A minibinder against a bacterial sterol carrier protein

The binder covers a surface of bacterial sterol carrier protein formed by helices, a short stretch of strand and adjoining loops. Methionine, leucine, proline and phenylalanine give it a largely nonpolar character, interspersed with polar groups and lysines. All structures here, and every gain or loss in binding, are computed and have not been checked by experiment.

Target sequence: MTLEDIRAKLQRGLDRRPIEDTLKFDCGEDGAITLSGSEARLADAPADCTIRISRSNLEKLMGGALNPMTAFAMGKIKVSGDMSVAMKLSQLLK

Starting binder, a helical protein of 91 residues: SFEEMAVALLFFFSYPPFKEDFEIFLKELGLKDVDDFIKEALEAIKDPKKREKLLKKMLKAAKKIMDSYPKGSEQYEEIKVVYEVIKKMLN

Computed backbone of the complex, before any changes:
Amino acid sequence: MTLEDIRAKLQRGLDRRPIEDTLKFDCGEDGAITLSGSEARLADAPADCTIRISRSNLEKLMGGALNPMTAFAMGKIKVSGDMSVAMKLSQLLK
Amino acid sequence: SFEEMAVALLFFFSYPPFKEDFEIFLKELGLKDVDDFIKEALEAIKDPKKREKLLKKMLKAAKKIMDSYPKGSEQYEEIKVVYEVIKKMLN
């Protein structure tokens, strides 16, 4: 999946449940996706919480192909900022 | 870190078959829903003693879920990762 494909999937989640805060997925050199309100944008914007993860691992997590606890244990997920934002929004990635 | 593990754990319980086990997980912690868990997790970030108490409860809950699957099954091995990660954080 491209980063735009991932953005589109996240956009569908936001269409169902808009957020009050701003969350960013920072995929490094592949770019970033910033979620704010009911919009998912291909943008590297300031956010309340940032999840650092590669594009390929984010694709695998969203598709159920990667155990999230394995990804954590291997250091493939880093979270910074307001953790309440990250925890609430993890429920949107189904 | 504890907070990153908590985020990963919520993702883990978002997917079948473990999505249905999340209610068992919460019940073993004495919590009613995900919002209660998030509240407890946020307090645990700030307080190492609360963090240890929560991790111990989480370990027991993960063990119970793990034991509900046949040993050697794919599901058993997946929840076992959760159990081992939590156990390591208590050391």
């Amino acid at each position: 999946m491209t980063l735009e494909d991932i953005r589109a999937k996240l956009q569908r989640g936001l269409d169902r449940r808009p957020i009050e805060d701003t969350l960013k997925f920072d995929c490094g050199e592949d770019g970033a996706i910033t979620l704010s309100g009911s919009e998912a944008r291909l943008a590297d914007a300031p956010a309340d919480c940032t999840i650092r993860i590669s594009r390929s691992n984010l694709e695998k997590l969203m598709g159920g192909a990667l155990n999230p606890m394995t990804a954590f244990a291997m250091g493939k997920i880093k979270v910074s900022g307001d953790m309440s934002v990250a925890m609430k929004l993890s429920q949107l990635l189904k | 870190s504890f907070e990153e593990m908590a985020v990963a754990l919520l993702f883990f319980f978002s997917y079948p078959p473990f999505k249905e086990d999340f209610e068992i997980f919460l019940k073993e912690l004495g919590l009613k829903d995900v919002d209660d868990f998030i509240k407890e997790a946020l307090e645990a970030i700030k307080d190492p003693k609360k963090r240890e108490k929560l991790l111990k409860k989480m370990l027991k809950a993960a063990k119970k879920i793990m034991d509900s699957y046949p040993k050697g099954s794919e599901q058993y091995e997946e929840i076992k990762v959760v159990y081992e990660v939590i156990k390591k954080m208590l050391n």

Each candidate is built on the best design so far, called the template, and compared with it. Replacements are always in the binder.

The first candidate has tyrosine in place of Phe12 and phenylalanine in place of Val34, and predicted binding is essentially unchanged. Either ring at position 12, in helix 1, rests on target Asn67 and Pro68, while Phe34 in helix 3 only grazes the target. The template stays.

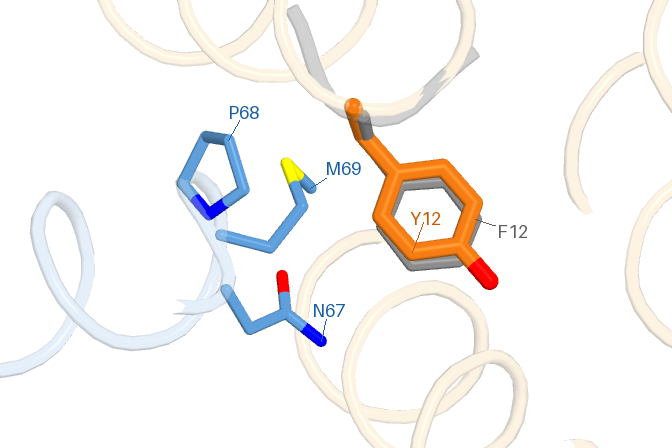
Tyrosine (orange) in place of Phe12 (gray), with target Asn67, Pro68 and Met69 (blue). These views use one predicted model apiece and draw its polar contacts as dashes; a bond that most other predictions lack is treated as absent in the text.

With lysine in place of Met5 and valine in place of Phe12, the modelled interface deteriorates sharply. Met5 lies against target Met69 and Phe72, a nonpolar patch that lysine hardly reaches and probably suits poorly. Valine keeps target Pro68 but loses Asn67; the two effects cannot be separated.

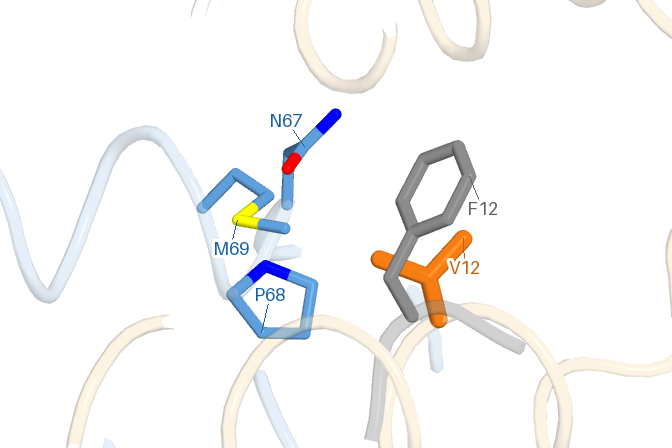
Valine in place of Phe12, with target Asn67, Pro68 and Met69.

Serine in place of Val7, tyrosine in place of Phe12, arginine in place of Tyr15 and leucine in place of Ile45 together rank worse. Loop position 15 loses its hydrogen bond to the backbone of target Leu93, and position 45 leaves target Met83. Either loss may contribute.

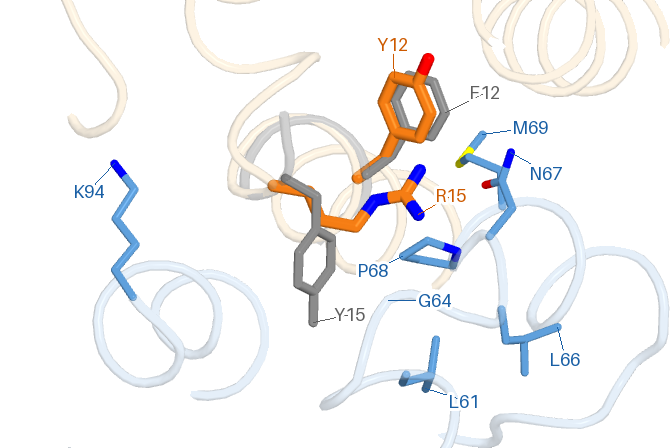
Arginine in place of Tyr15 and tyrosine in place of Phe12, with target Asn67, Pro68 and Lys94.

Glutamate in place of Ala6, with tryptophan in place of Tyr15, is predicted to be neutral and is not kept. Position 6 remains marginal. Tryptophan gives up the contacts with target Leu93 and Lys94, suggesting that these are dispensable here.

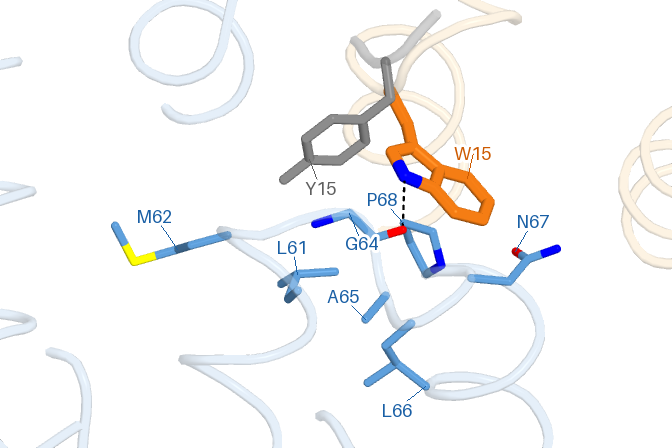
Tryptophan in place of Tyr15, with target Leu61, Gly64 and Pro68.

The next candidate, with phenylalanine in place of Ala8, aspartate in place of Tyr15, proline in place of Val34 and isoleucine in place of Val82, is disfavored by the calculation. Phe8 reaches target Ile77 but leaves Met69, and binder Leu42 and Ile45 lose target Met83. The bulky ring may disturb how the binder sits, though it is not tested alone.

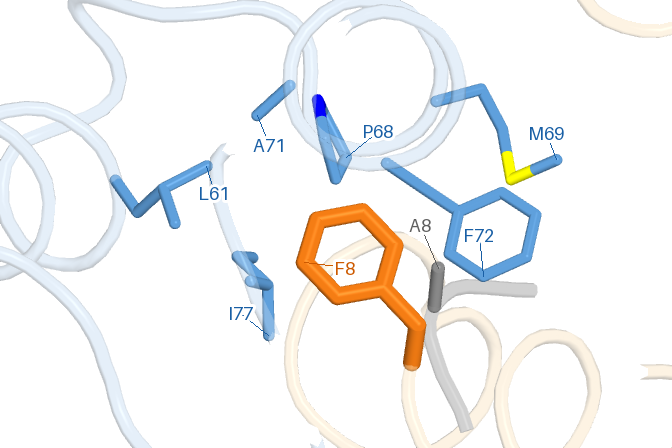
Phenylalanine in place of Ala8, with target Pro68, Met69, Phe72 and Ile77.

With valine in place of Phe12 and glutamine in place of Ser14, predicted binding is improved, and this becomes the template. Valine makes little contact, but position 14 exchanges packing on target Lys94 for hydrogen bonds to the backbone of target Gly64 and Leu93. Binder Phe11 now lies among target Leu61, Met62, Pro68, Leu89 and Leu93, so the gain may reflect a reseating of helix 1.

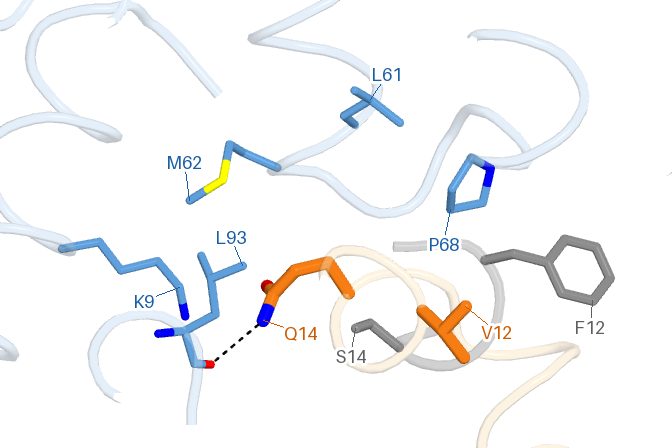
Glutamine in place of Ser14 and valine in place of Phe12, the old binder overlaid on the new pose, with target Leu61, Pro68 and Leu93.

Methionine in place of Glu4 and alanine in place of Phe11 are predicted to be strongly deleterious. Glu4 lies along the target strand and hydrogen-bonds to the backbone of Val79, whereas methionine retains only target Phe72. Alanine keeps only target Pro68, vacating the hydrophobic pocket that the ring occupied.

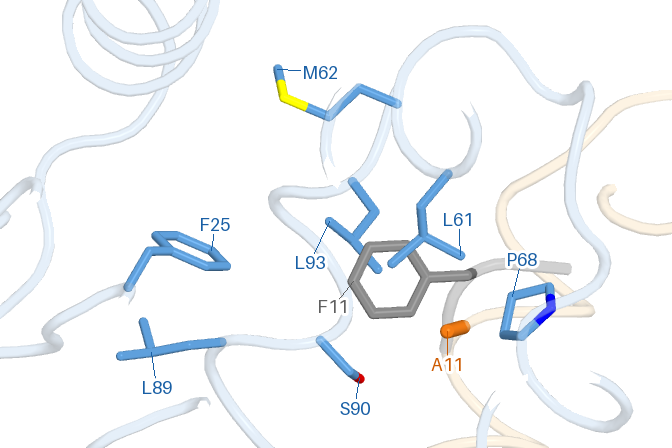
Alanine in place of Phe11, with target Leu61, Pro68, Leu89 and Leu93.

A candidate with isoleucine in place of Glu4, threonine in place of Tyr15, glycine in place of Pro16 and phenylalanine in place of Val82 ranks far worse. The bond to target Val79 is again lost, as expected of a side chain with no acceptor. Positions 15 and 16 release the target loop around Gly64, and the binder shifts.

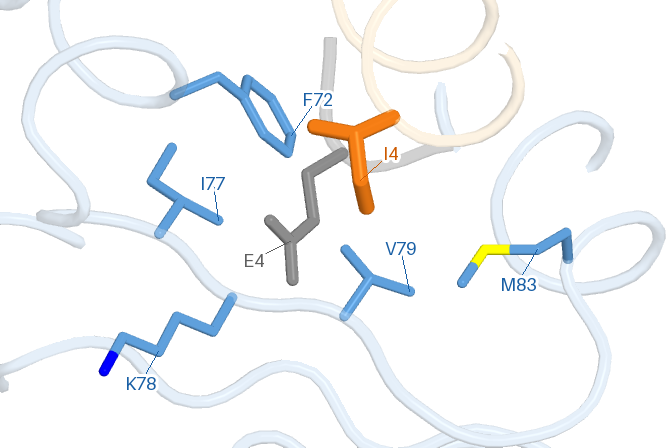
Isoleucine in place of Glu4, with target Phe72, Lys78 and Val79.

With leucine in place of Ala8 alone, predicted binding is greatly reduced. Leucine reaches beyond target Pro68 to Phe72, Ile77 and Val79, but binder Glu4 loses target Ile77 and Lys78. In this template, the added bulk seems to cost its neighbors their fit.

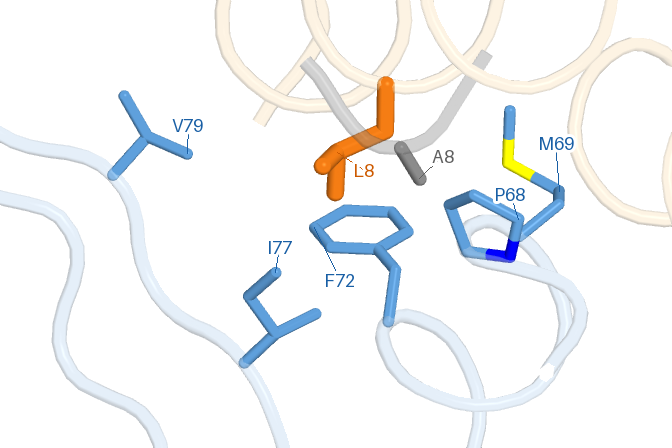
Leucine in place of Ala8, with target Pro68, Phe72, Ile77 and Val79.

Asparagine in place of Ser1, methionine in place of Phe11 and tryptophan in place of both Val12 and Tyr15 are strongly disfavored by the calculation. Position 11 loses target Leu61, Met62 and Leu89, and binder Gln14 loses its bond to target Leu93. Both tryptophans find contacts, apparently without compensating.

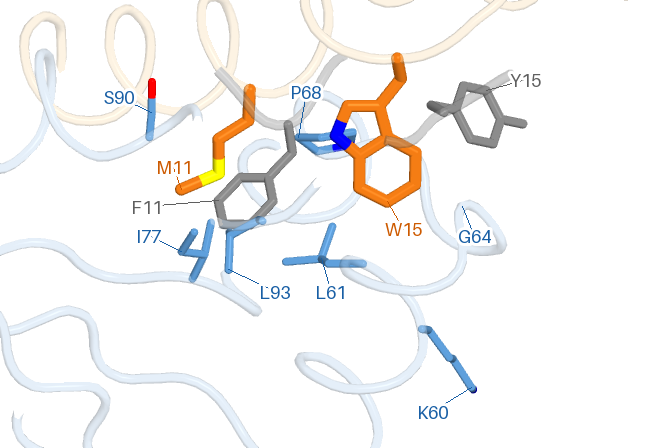
Methionine in place of Phe11 and tryptophan in place of Tyr15, with target Leu61, Gly64, Pro68 and Leu93.

With leucine in place of both Ala8 and Phe11, phenylalanine in place of Val12 and glutamate in place of Val34, the modelled interface improves, and all four replacements are carried forward. Leu8 meets target Pro68, Phe72 and Ile77, Leu11 occupies the pocket, Phe12 covers target Asn67 through Met69, and Glu34 hydrogen-bonds to target Ser90. Since Leu8 alone is disfavored, its effect depends on context; perhaps the smaller residue at 11, one helical turn away, makes room for it.

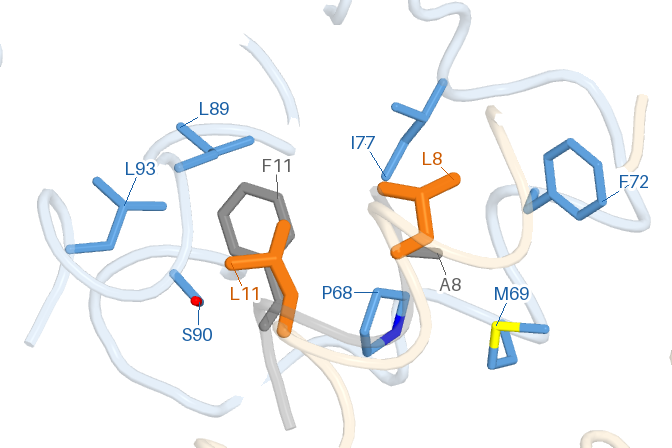
Leucine in place of both Phe11 and Ala8, with target Pro68, Phe72, Ile77, Leu89 and Leu93.

Aspartate in place of Glu78 leaves predicted binding about the same, and the template stands. This helix 5 residue bonds to target Asn67 through its backbone, which plausibly makes side-chain length unimportant.

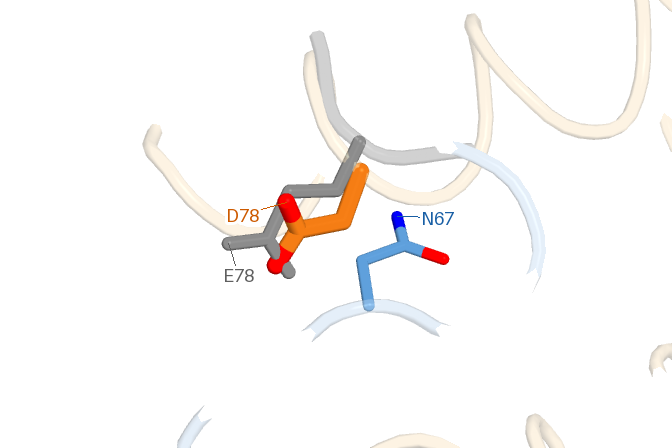
Aspartate in place of Glu78, with target Asn67.

Serine in place of Gln14 is predicted to be neutral and is not adopted. In this template glutamine simply rests on target Ser90 and Lys94. Serine only brushes them, so that packing appears to be worth little.

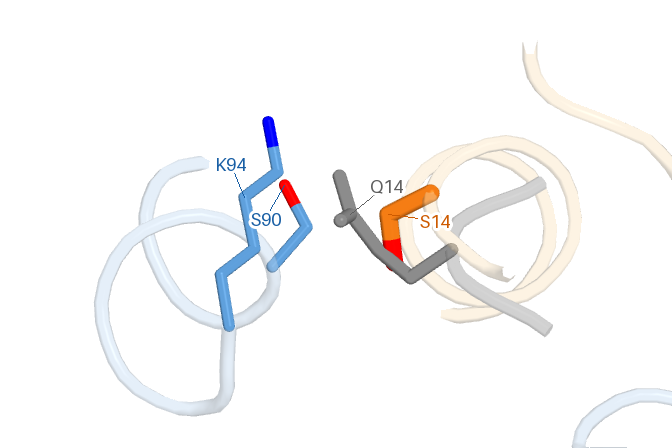
Serine in place of Gln14, with target Ser90 and Lys94.

Tyrosine in place of Leu11, with lysine in place of Gln14, ranks far worse. Tyrosine bonds to the backbone of target Leu61 but loses Leu89, and lysine leaves target Lys94. Burial of a hydroxyl and repulsion between lysines are both possible costs.

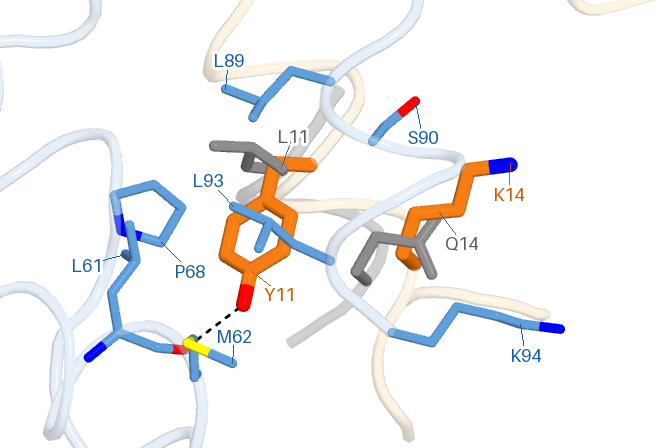
Tyrosine in place of Leu11 and lysine in place of Gln14, with target Leu61, Leu89 and Lys94.

Given phenylalanine in place of Leu9, isoleucine in place of both Leu11 and Glu34, and arginine in place of Leu42, the modelled interface deteriorates greatly. The losses are dispersed: position 9 loosens from target Met69, 11 leaves target Leu61, 34 loses its bond to target Ser90, and 42 withdraws from target Met83.

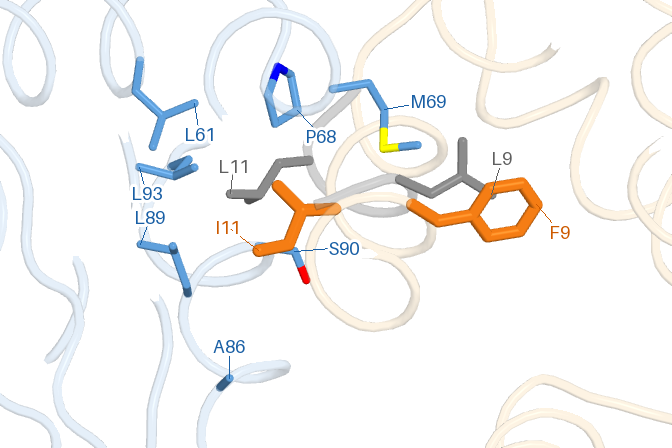
Isoleucine in place of Leu11 and phenylalanine in place of Leu9, with target Leu61, Met69 and Leu89.

Phenylalanine in place of both Met5 and Leu54, asparagine in place of Leu8 and tryptophan in place of Leu11 are predicted to be highly deleterious. Tryptophan extends to target Ile51 and Ile77 but may overfill the pocket. Asparagine loses target Ile77 and sets a polar amide against nonpolar rings.

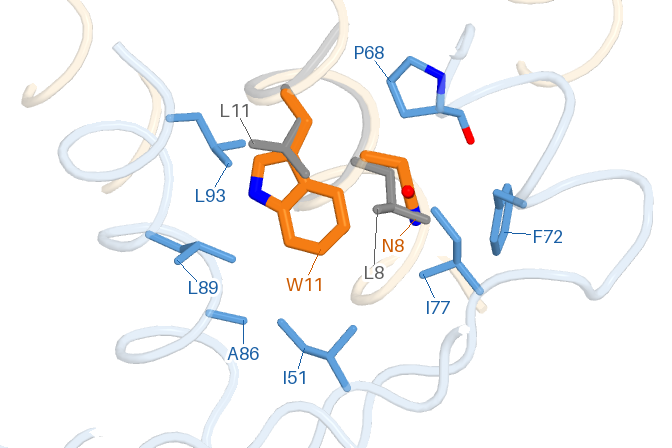
Tryptophan in place of Leu11 and asparagine in place of Leu8, with target Ile51, Pro68, Phe72 and Ile77.

Tyrosine in place of Met89 ranks better and enters the template. This helix 5 position now touches target Phe72 less, while binder Tyr15 gains target Pro68 and binder Pro16 gains target Gly64. The local contacts do not explain the benefit, which may be indirect.

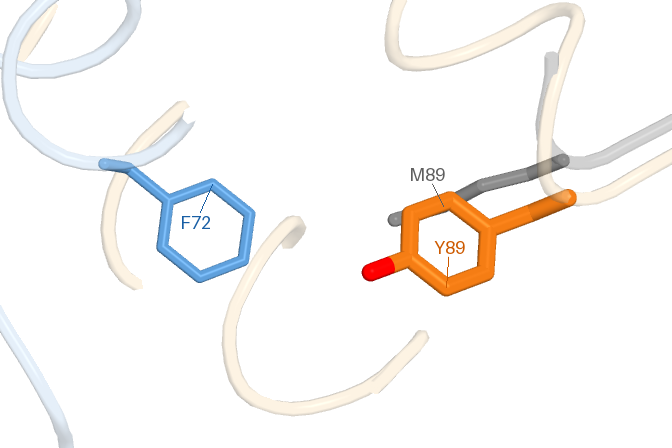
Tyrosine in place of Met89, with target Phe72.

With alanine in place of Leu8, serine in place of Gln14, aspartate in place of Tyr15 and isoleucine in place of Val81, predicted binding is reduced. Alanine falls short of target Ile77, and aspartate abandons the target's Gly64 loop. These are likelier causes than Ser14, which was neutral alone.

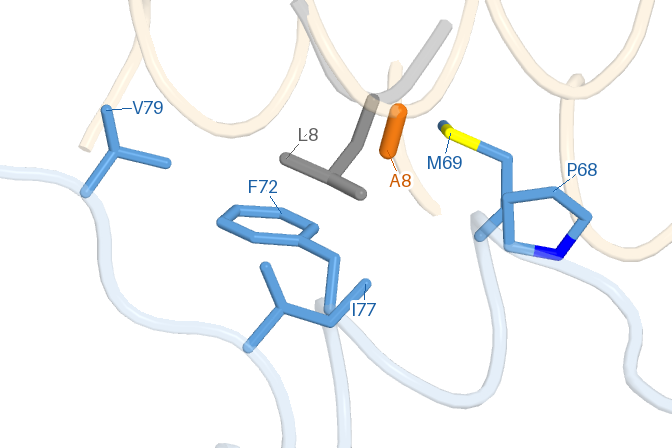
Alanine in place of Leu8, with target Pro68, Phe72 and Ile77.

Alanine in place of Leu8, tyrosine in place of Phe12, isoleucine in place of Gln14 and glutamate in place of Ile38 are disfavored by the calculation. Glu38 gains a salt bridge to target Lys88 and a hydrogen bond to Gln91. These apparently fail to offset lost packing, as position 8 leaves target Ile77, 12 leaves target Met69, and binder Tyr15 slips off target Leu66 through Pro68.

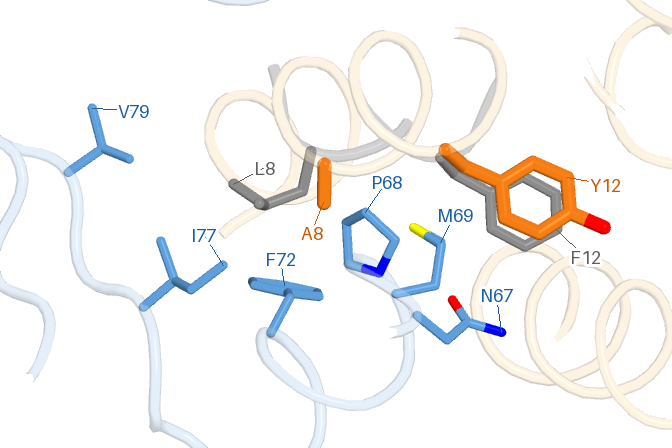
Alanine in place of Leu8 and tyrosine in place of Phe12, with target Asn67, Met69 and Ile77.

The best design carries Leu8, Leu11, Gln14, Glu34 and Tyr89, with the original Phe12 restored. It ranks far better than the start, and its interface is predicted with confidence.

Final sequence: SFEEMAVLLLLFFQYPPFKEDFEIFLKELGLKDEDDFIKEALEAIKDPKKREKLLKKMLKAAKKIMDSYPKGSEQYEEIKVVYEVIKKYLN

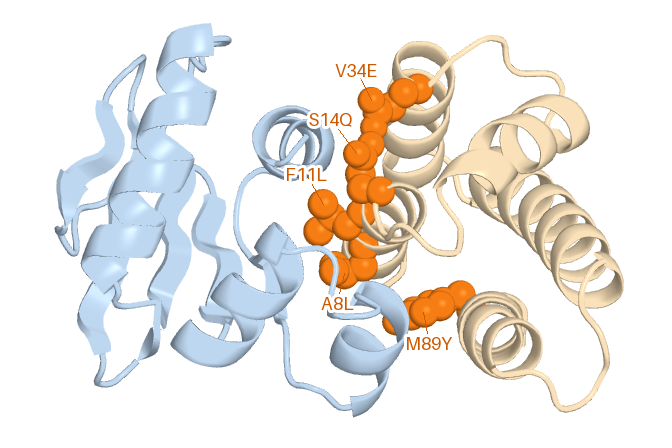
The final complex, with the target pale blue, the binder pale orange and side chains that differ from the start as orange spheres.

The predictions favor a binder whose first helix presents a closely fitted nonpolar face: Met5 on target Met69 and Phe72, Val7 on target Ala86 and Met87, Leu8 reaching target Ile77, Leu11 between target Pro68 and Leu89, and Phe12 over target Asn67 through Met69. Around it, binder Tyr15 covers the target's Gly64 loop, and aliphatic residues of helices 3 and 5 meet target methionines. The favored polar contacts join binder Glu4 to the backbone of target Val79, and binder Glu34 to target Ser90 and Lys94. Tyrosine is preferred to methionine at binder position 89, while positions 14 and 78 tolerate shorter polar residues.

The calculation disfavors candidates with a nonpolar residue at 4, lysine at 5, Leu8 alongside Phe11, or a very small residue, tyrosine or tryptophan at 11, although most of these lessons rest on combined replacements. Positions 8 and 11 are best sized together, since additional contacts alone do not ensure better predicted binding.